Swaps in a minibinder against ribosome recycling factor

The target was ribosome recycling factor from unclassified Enterobacteriaceae, possibly a single domain of it.

Target sequence: MLENVVTENKKLMLNVYNSFKKKINKIFVGRTSTKILDDILINCYGTNISLNKVSHIILIDFNTIKINLFDISLINIVKNSIIKSNLNLTVYILNNDIIINLPQINEKRRKELIKNVRCESENGRILIRKIRRESNLKIKTMHKNKIISIDIKNKMEEDVQDETDIYIRKINIKLIKKEKELLLI

Starting binder sequence: RREFIRSLSDYDAEEMFDALAEEYKRIKDQNGKDEADKYIFGVLKEIAGDDDDFTDEDLEAIVKQLR

A model of the two together, with the target as the first chain:
């Protein structure tokens, strides 16, 4: 019911940061991660079900994932869904399990991934600063309309700036972490 | 420490890494490697806050990279 500018600013900035985190976490790093499969939906039993709810997903090698299905009758549906995900994965069936090989990263691909991570980080910082500007405009309008005192305006602007600084630093640290991971492969 | 952390918000990630590396070297030269490791880990921990996306292992890896 009651929403003030500072509370809405925090919510908006958190949403930007969470969206940024999701984009960065999808980028493959040297060790194979089953997280690349988290978004895959299997159309079975009349509905779309997450892959991890119909299978055990096991990392068996640095670039190899094994998927053991609870219901083997789904094996072709699951295989086709993974292929359709367009993740540049090698998928085949071995002993009623689905085997996924991830491509090796060469120097050109690594540089492309680093560029993409940097681009997403810059977009994230731009959005955080845009939210700050919009929040500060609302605060200034509230003071101009005599809804808040000058002391409250200054405190609210300080709170918006503090929140901005938190997410800028978090985005930067996430980028540093991801670039390090990409350079190690 | 708080003043150093506040200054980091003006930087992009490369500038922030360089600033952390410079501060690491300053503390190492004054107080030794163990104190520099502890100080920078504390800085990174404060920046990460309660975000569970950053484990202590992740932060230690960044400290190691600054050496």
């Amino acid at each position: 019911m009651l929403e003030n500018v500072v509370t809405e600013n925090k919510k908006l900035m958190l949403n930007v940061y969470n969206s940024f985190k999701k984009k960065i976490n999808k980028i493959f790093v040297g060790r194979t991660s089953t997280k690349i499969l988290d978004d895959i939906l299997i159309n079975c039993y009349g509905t779309n079900i997450s892959l991890n709810k119909v299978s055990h997903i096991i990392l068996i090698d640095f670039n190899t994932i094994k998927i053991n299905l609870f219901d083997i009758s789904l094996i072709n549906i699951v295989k086709n869904s993974i292929i359709k995900s367009n993740l540049n994965l090698t998928v085949y069936i071995l002993n009623n399990d689905i085997i996924i090989n991830l491509p090796q990263i060469n120097e050109k691909r690594r540089k492309e991934l680093i560029k993409n991570v940097r681009c997403e980080s810059e977009n994230g910082r731009i959005l955080i600063r845009k939210i700050r500007r919009e929040s500060n405009l609302k605060i200034k309008t509230m003071h101009k309309n005599k809804i808040i005192s000058i002391d409250i305006k200054n405190k609210m602007e300080e709170d918006v700036q503090d929140e901005t600084d938190i997410y800028i630093r978090k985005i930067n640290i996430k980028l540093i972490k991801k670039e390090k991971e990409l350079l190690l492969i | 420490r708080r003043e150093f952390i506040r200054s980091l918000s003006d930087y992009d990630a490369e500038e922030m890494f360089d600033a952390l590396a410079e501060e690491y070297k300053r503390i190492k030269d004054q107080n030794g490697k163990d104190e520099a490791d502890k100080y920078i880990f504390g800085v990174l921990k404060e920046i990460a806050g309660d975000d569970d996306d950053f484990t202590d292992e992740d932060l230690e890896a960044i400290v190691k990279q600054l050496r």

All structures and outcomes here came from computed predictions of the interface, not from measurements.

Applied to the starting binder, I5V/Q65L was predicted to be neutral for binding. In the binder's first helix, Val5 lay against target Arg169 as Ile5 had, and in the fourth, Leu65 took over from Gln65 against target Lys180. Binder Leu44 also picked up a contact with target Ile173. Arginine and lysine have long carbon stems that can support a nonpolar neighbour, which may be why both swaps were tolerated. The starting design remained the parent.

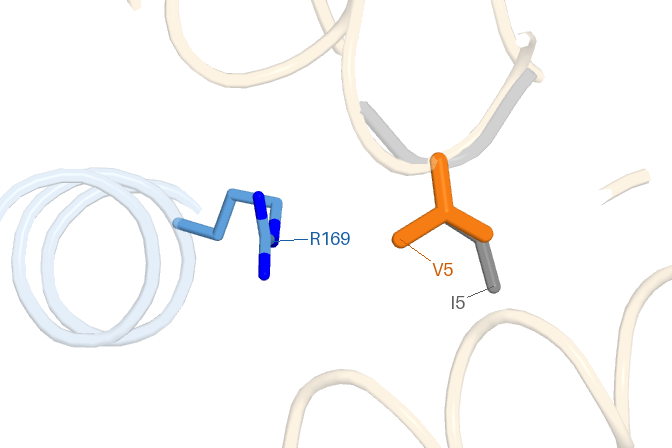
I5V beside target Arg169, with the old side chain in gray, the new one in orange and the target in blue. Only one of the repeated predictions is pictured each time, with dashes for its possible hydrogen bonds; the text counts only contacts that most of the models share.

Once D51E/D58H was introduced, the design became a weaker binder in the prediction. In the parent, loop residue Asp51 hydrogen-bonded to target Tyr17 and formed a salt bridge with target Lys21. Asp58, in the fourth helix, paired with target Lys177, although it also sat near the like charge of target Glu181. The variant could not be placed reliably on the target, so its contacts were unknown. Glutamate may have reached too far, or histidine, being mostly uncharged, may have given up the attraction to the lysine. Neither swap was kept.

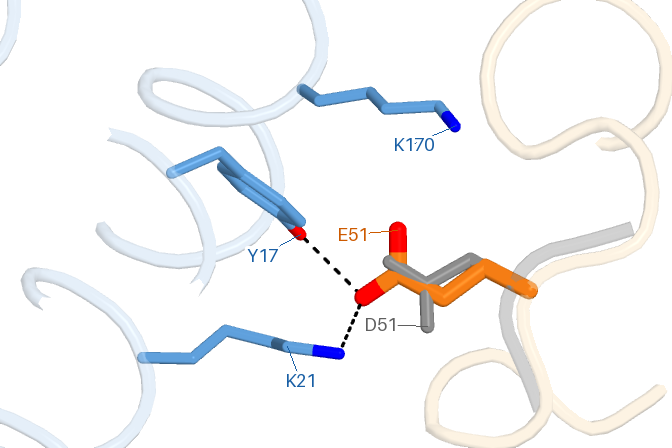
D51E with target Tyr17, Lys21 and Lys170.

With A13R/M16E on the binder, predicted binding fell far below the parent's. Both positions belonged to the second helix, where Ala13 had rested on target Asn172 and Leu175, and Met16 on target Asn172 and Ile173. No dependable binding geometry emerged for the variant. Charged side chains are costly to bury against partly nonpolar surface, and arginine needs much more room than alanine, so either swap could have been responsible. The pair was dropped.

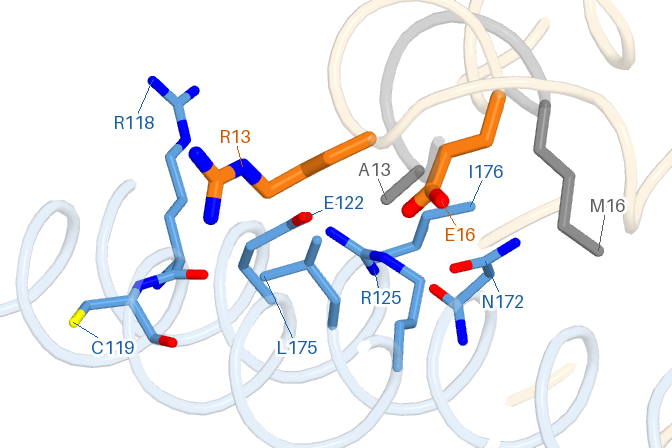
A13R/M16E with target Arg118, Cys119, Glu122, Arg125, Asn172, Leu175 and Ile176.

The next step, I5L/A61S, brought no predicted change from the parent. Where Ile5 had leaned on target Arg169, Leu5 made a backbone hydrogen bond to it. In the fourth helix, Ala61 had only grazed target Lys180, and Ser61 made no lasting contact. Position 5 appeared to accept several aliphatic side chains, while position 61 had little to lose. The parent stayed as it was.

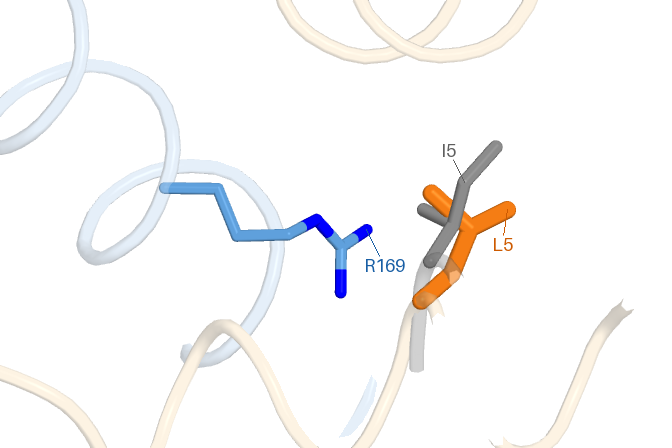
I5L next to target Arg169.

When placed in the parent, L8E/F54Y shifted predicted binding very unfavorably. Leu8, in the first helix, had made only glancing contact with target Arg169 and Asn172, whereas the ring of loop residue Phe54 lay across target Ile173, Lys174 and Lys177. The variant's position on the target was uncertain. Tyrosine's hydroxyl may have lacked room or a partner there, or a charge in place of Leu8 may have unsettled the binder's own fold. The step could not separate these possibilities, and both swaps were discarded.

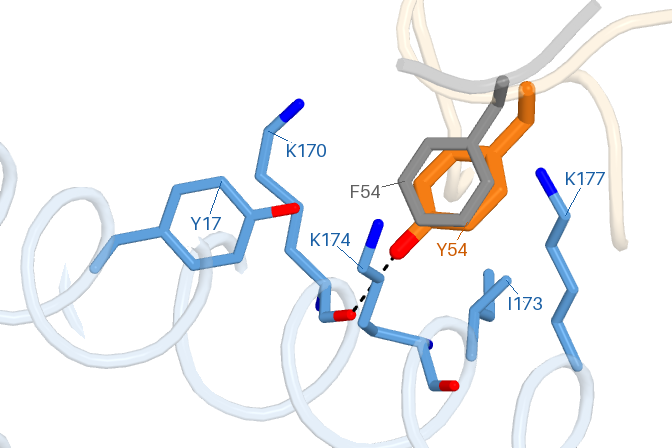
F54Y among target Tyr17, Lys170, Ile173, Lys174 and Lys177.

The swaps S9G/D12G/A61G/Q65L rendered the binder stickier toward the target in the model. In the loop after the first helix, Ser9 had hydrogen-bonded to target Asp165 and touched target Arg169, while Gly9 bonded to Arg169 through its backbone. Gly12 stayed at the fringe of target Arg125 and Asn172, Gly61 stayed at the fringe of target Lys180, and Leu65 rested on that lysine as Gln65 had.

Unchanged binder residues gained contacts too. Ile5 made a backbone hydrogen bond to target Arg169, and Asp10 made one to target Arg129 along with a salt bridge to target Arg132. Glycine allows backbone angles that other residues disfavor, so the loop may have settled better against these arginines. No single swap could be credited, though Q65L had already appeared in a neutral pair. This design became the parent.

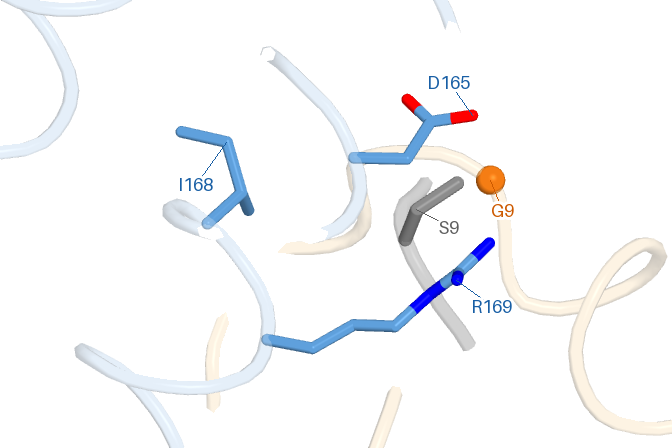
S9G with target Asp165, Ile168 and Arg169.

Applied to this parent, N31Q was predicted to be neutral for binding. Neither Asn31 nor Gln31, in the binder's second helix, was in regular contact with the target. Lengthening an amide side chain away from the interface would be expected to matter little, and the swap was not retained.

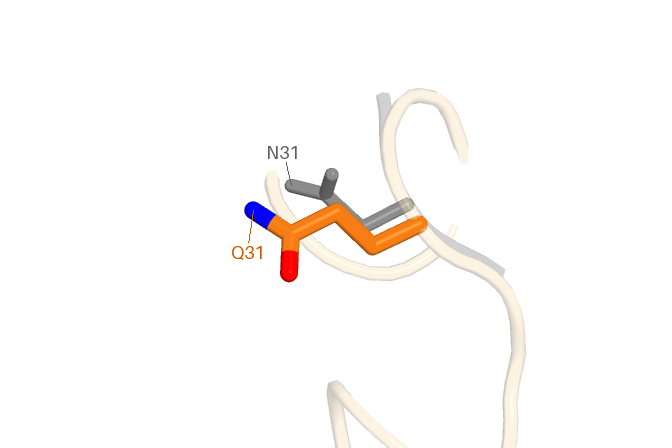
N31Q, with no target residue near enough to be drawn.

Once I47Y/D53A was introduced, the design was predicted to be a much weaker binder. Ile47, in the third helix, had fitted against target Arg169 and Ile173. Loop residue Asp53 had touched target Lys21, formed a salt bridge with target Lys174 and made a backbone hydrogen bond to target Lys177. The prediction offered no trustworthy arrangement for the variant. A bulky ring could have crowded the isoleucine's site, and alanine removed a negative charge from among the lysines, so the cause may have been either or both. The parent was kept.

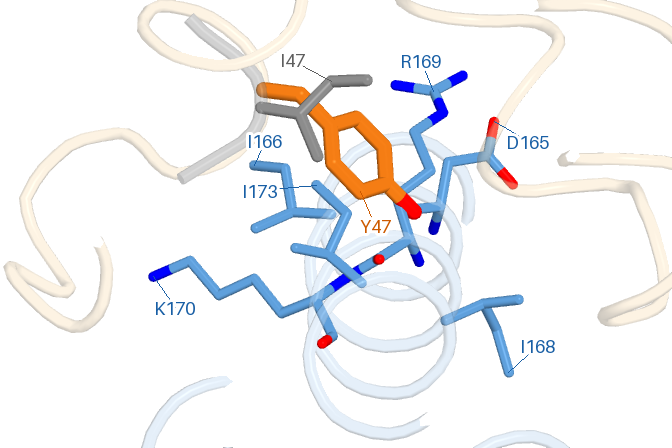
I47Y, overlaid on the parent's pose, with target Asp165, Ile166, Ile168, Arg169, Lys170 and Ile173.

With A13N on the binder, predicted binding was flat against the parent. Ala13 had touched target Asn172 and Leu175 and made a backbone hydrogen bond to Asn172. Asn13 kept only the Leu175 contact, and binder Met16 lost touch with target Ile173. The contacts did not explain why these losses cost nothing, but the position evidently tolerated a modest polar side chain. Alanine stayed in the parent.

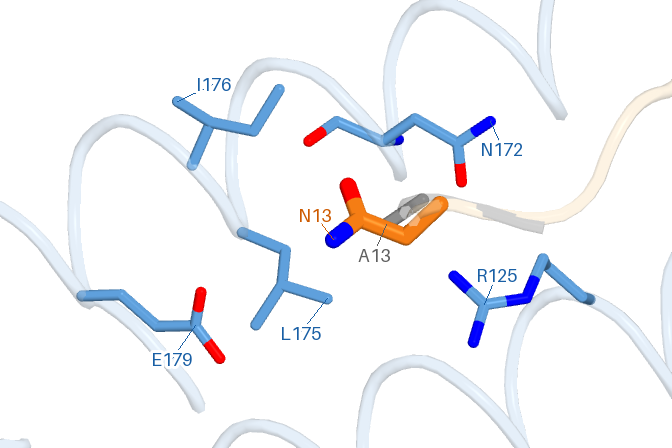
A13N with target Arg125, Asn172, Leu175, Ile176 and Glu179.

The swap I5V, this time alone, gave no predicted change from the parent. Like Ile5, Val5 lay on target Arg169 and hydrogen-bonded to it through the backbone. Isoleucine's extra carbon seemed dispensable, in line with the earlier valine and leucine variants. The parent was unchanged.

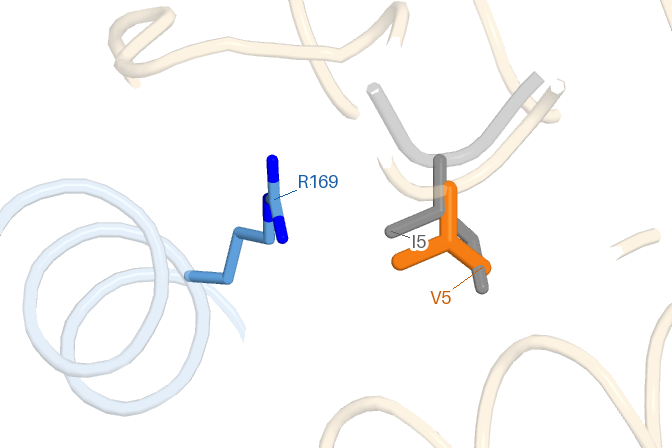
I5V alongside target Arg169.

When placed in the parent, R1P/A48M shifted predicted binding favorably. Residue 1, at the binder's N-terminus, stayed clear of the target as either arginine or proline. In the third helix, Ala48 had scarcely reached target Lys170, but Met48 lay against both Lys170 and Ile173. Nearby, binder Ile47 gained a backbone hydrogen bond to Lys170, and binder Asp50 formed a salt bridge with it. Binder Asp53 moved its salt bridge from target Lys174 to Lys21 and lost its backbone bond to Lys177, while binder Ala13 lost its backbone bond to target Asn172.

The long, flexible methionine plausibly filled space that alanine had left empty. It was not tested alone, however, and removing a positive charge from a binder facing such a basic surface may also have helped. Both swaps were carried forward.

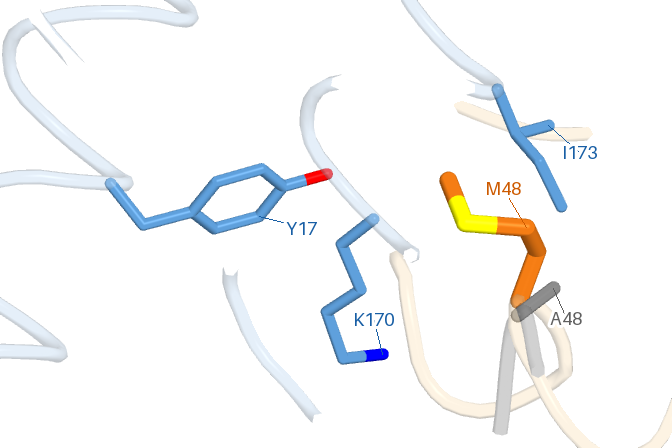
A48M with target Tyr17, Lys170 and Ile173.

The single swap A13P rendered the binder stickier toward the target, according to the prediction. Pro13 kept alanine's contacts with target Asn172 and Leu175 and also reached target Arg125. Proline is often comfortable at the start of a helix, where this residue sat, and its compact ring may have added nonpolar contact while steadying the backbone. That would fit asparagine, which offered neither, having brought no gain. This design became the parent.

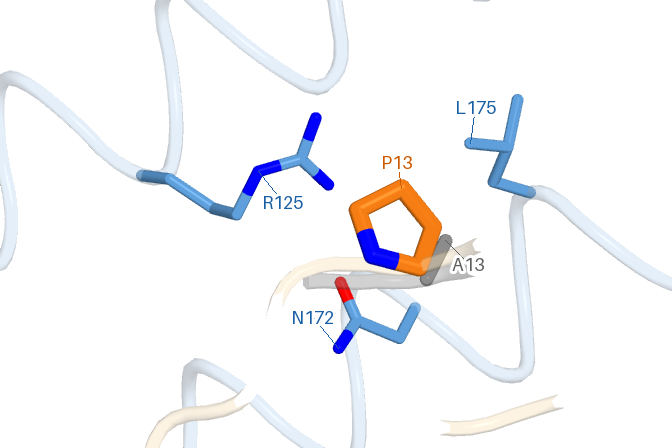
A13P with target Arg125, Asn172 and Leu175.

Applied to the new parent, D50Y/I62S was predicted to be strongly detrimental to binding. Loop residue Asp50 had formed a salt bridge with target Lys170, which Tyr50 merely brushed, and binder Ile47 lost its backbone bond to the same lysine. In the fourth helix, Ile62 had rested on target Ile176, whereas the small, polar Ser62 made no persistent contact. The loss of a charge pair and of hydrophobic cover probably explained the drop, in unknown shares. Both swaps were rejected.

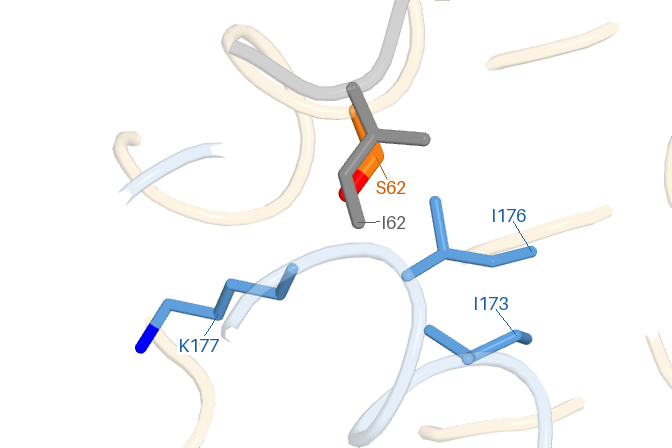
I62S with target Ile173, Ile176 and Lys177.

Once R2S/K33L was introduced, the modelled design was neither a tighter nor a weaker binder. Position 2, in the first helix, and position 33, in the third, were away from the target before and after. Binder Gly9 lost its backbone hydrogen bond to target Arg169 at no evident cost. Shedding positive charge was apparently not enough to help at these positions, and the parent stood.

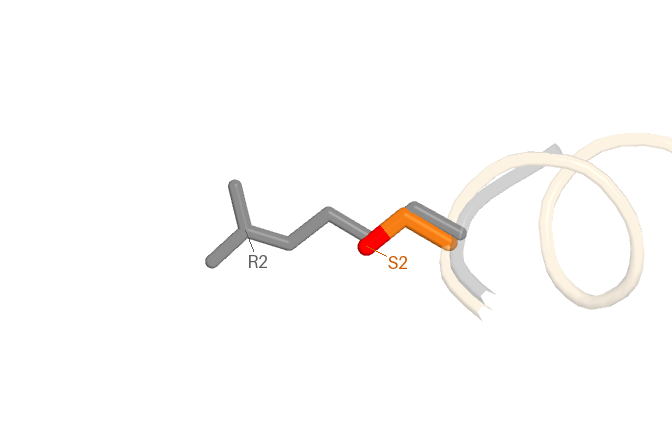
R2S, with no target residue close enough to appear.

With G9V/M16I/D50E/D58T on the binder, predicted binding was down sharply from the parent. Gly9 had bonded to target Arg169 through its backbone, and Met16 had spanned target Arg169, Asn172 and Ile173. Asp50 and Asp58 had formed salt bridges with target Lys170 and Lys177, respectively. The variant could not be docked with any certainty. Valine may have strained the loop, isoleucine may have lacked methionine's reach, glutamate may have misplaced its charge, and threonine carried no charge at all. None could be singled out, and none was kept.

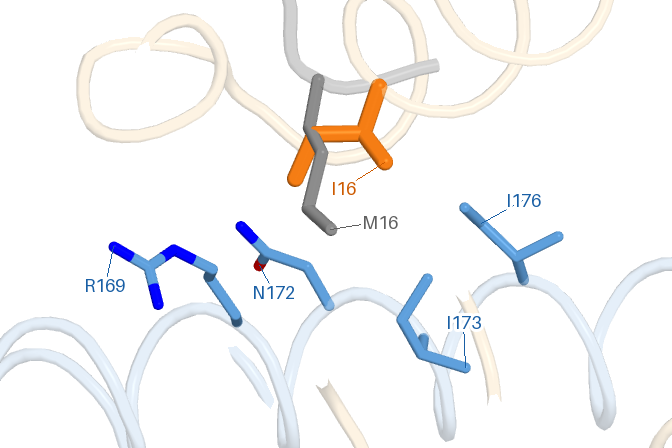
M16I with target Arg169, Asn172, Ile173 and Ile176.

The swap M16V was a predicted regression from the parent. Of the target residues Met16 had touched, Val16 kept Asn172 but no longer reached Arg169 or Ile173. Binder Gly9 also lost its backbone bond to Arg169, although that had happened before without penalty. Short, branched valine probably could not fill the space that methionine did, and it is also less comfortable in a helix. This was consistent with the poor predictions for the combinations containing glutamate or isoleucine here. Met16 was retained.

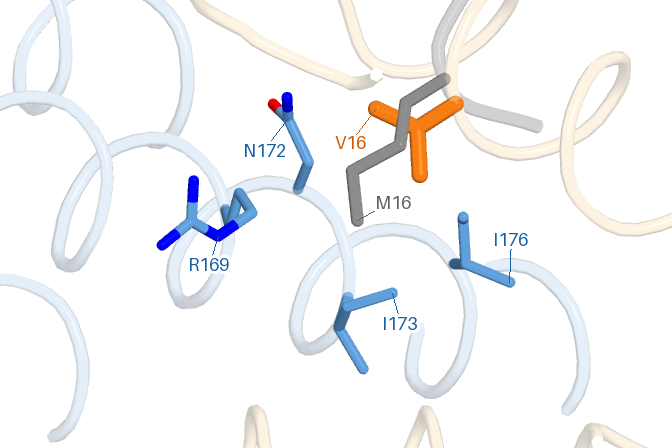
M16V with target Arg169, Asn172, Ile173 and Ile176.

The best design overall was the one produced by the A13P step, carrying R1P/S9G/D12G/A13P/A48M/A61G/Q65L. It was predicted to bind far better than the starting design, and its interface was modelled with confidence.

Final binder sequence: PREFIRSLGDYGPEEMFDALAEEYKRIKDQNGKDEADKYIFGVLKEIMGDDDDFTDEDLEGIVKLLR

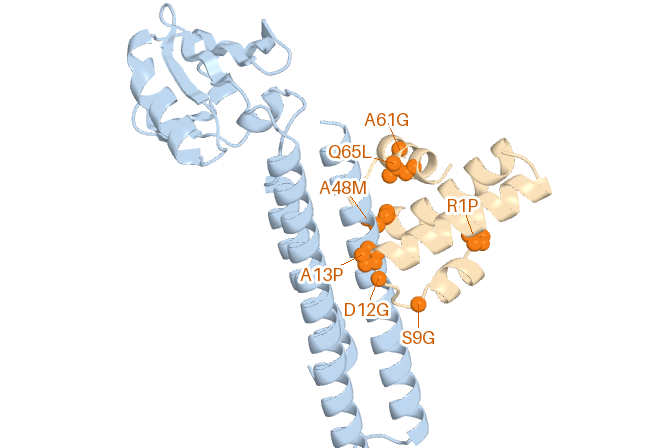
The whole final complex, with the target in pale blue, the binder in pale orange and side chains that differ from the start as orange spheres.

The predictions favored a binder that laid nonpolar side chains along the target helix running through Arg169 to Lys180. Binder Met16, Leu44, Ile47, Met48 and Phe54 gathered around target Ile173, while binder Phe17 and Ile62 covered target Ile176. Single swaps supported a long, flexible side chain at position 16 and proline at position 13, against target Arg125, Asn172 and Leu175. Methionine at 48 and glycines at 9 and 12 were favored only as parts of combinations.

Around that core, the preferred design met the target's positive charges with aspartates: binder Asp10 with target Arg132, Asp50 with Lys170, Asp51 with Lys21 and the neighbouring Tyr17, Asp53 with Lys174, and Asp58 with Lys177. Binder Arg6 supplied the opposite pairing, with target Asp162. Position 5 accepted isoleucine, valine or leucine, and positions 2, 31 and 33 tolerated the swaps tried.

The clearest thing to avoid was shortening Met16. The predictions also disfavored combinations that put charges at 13 and 16, tyrosine at 47 or 54, or serine at 62, or that replaced the aspartates facing the target's lysines, though the cost of each of those swaps alone remained unknown.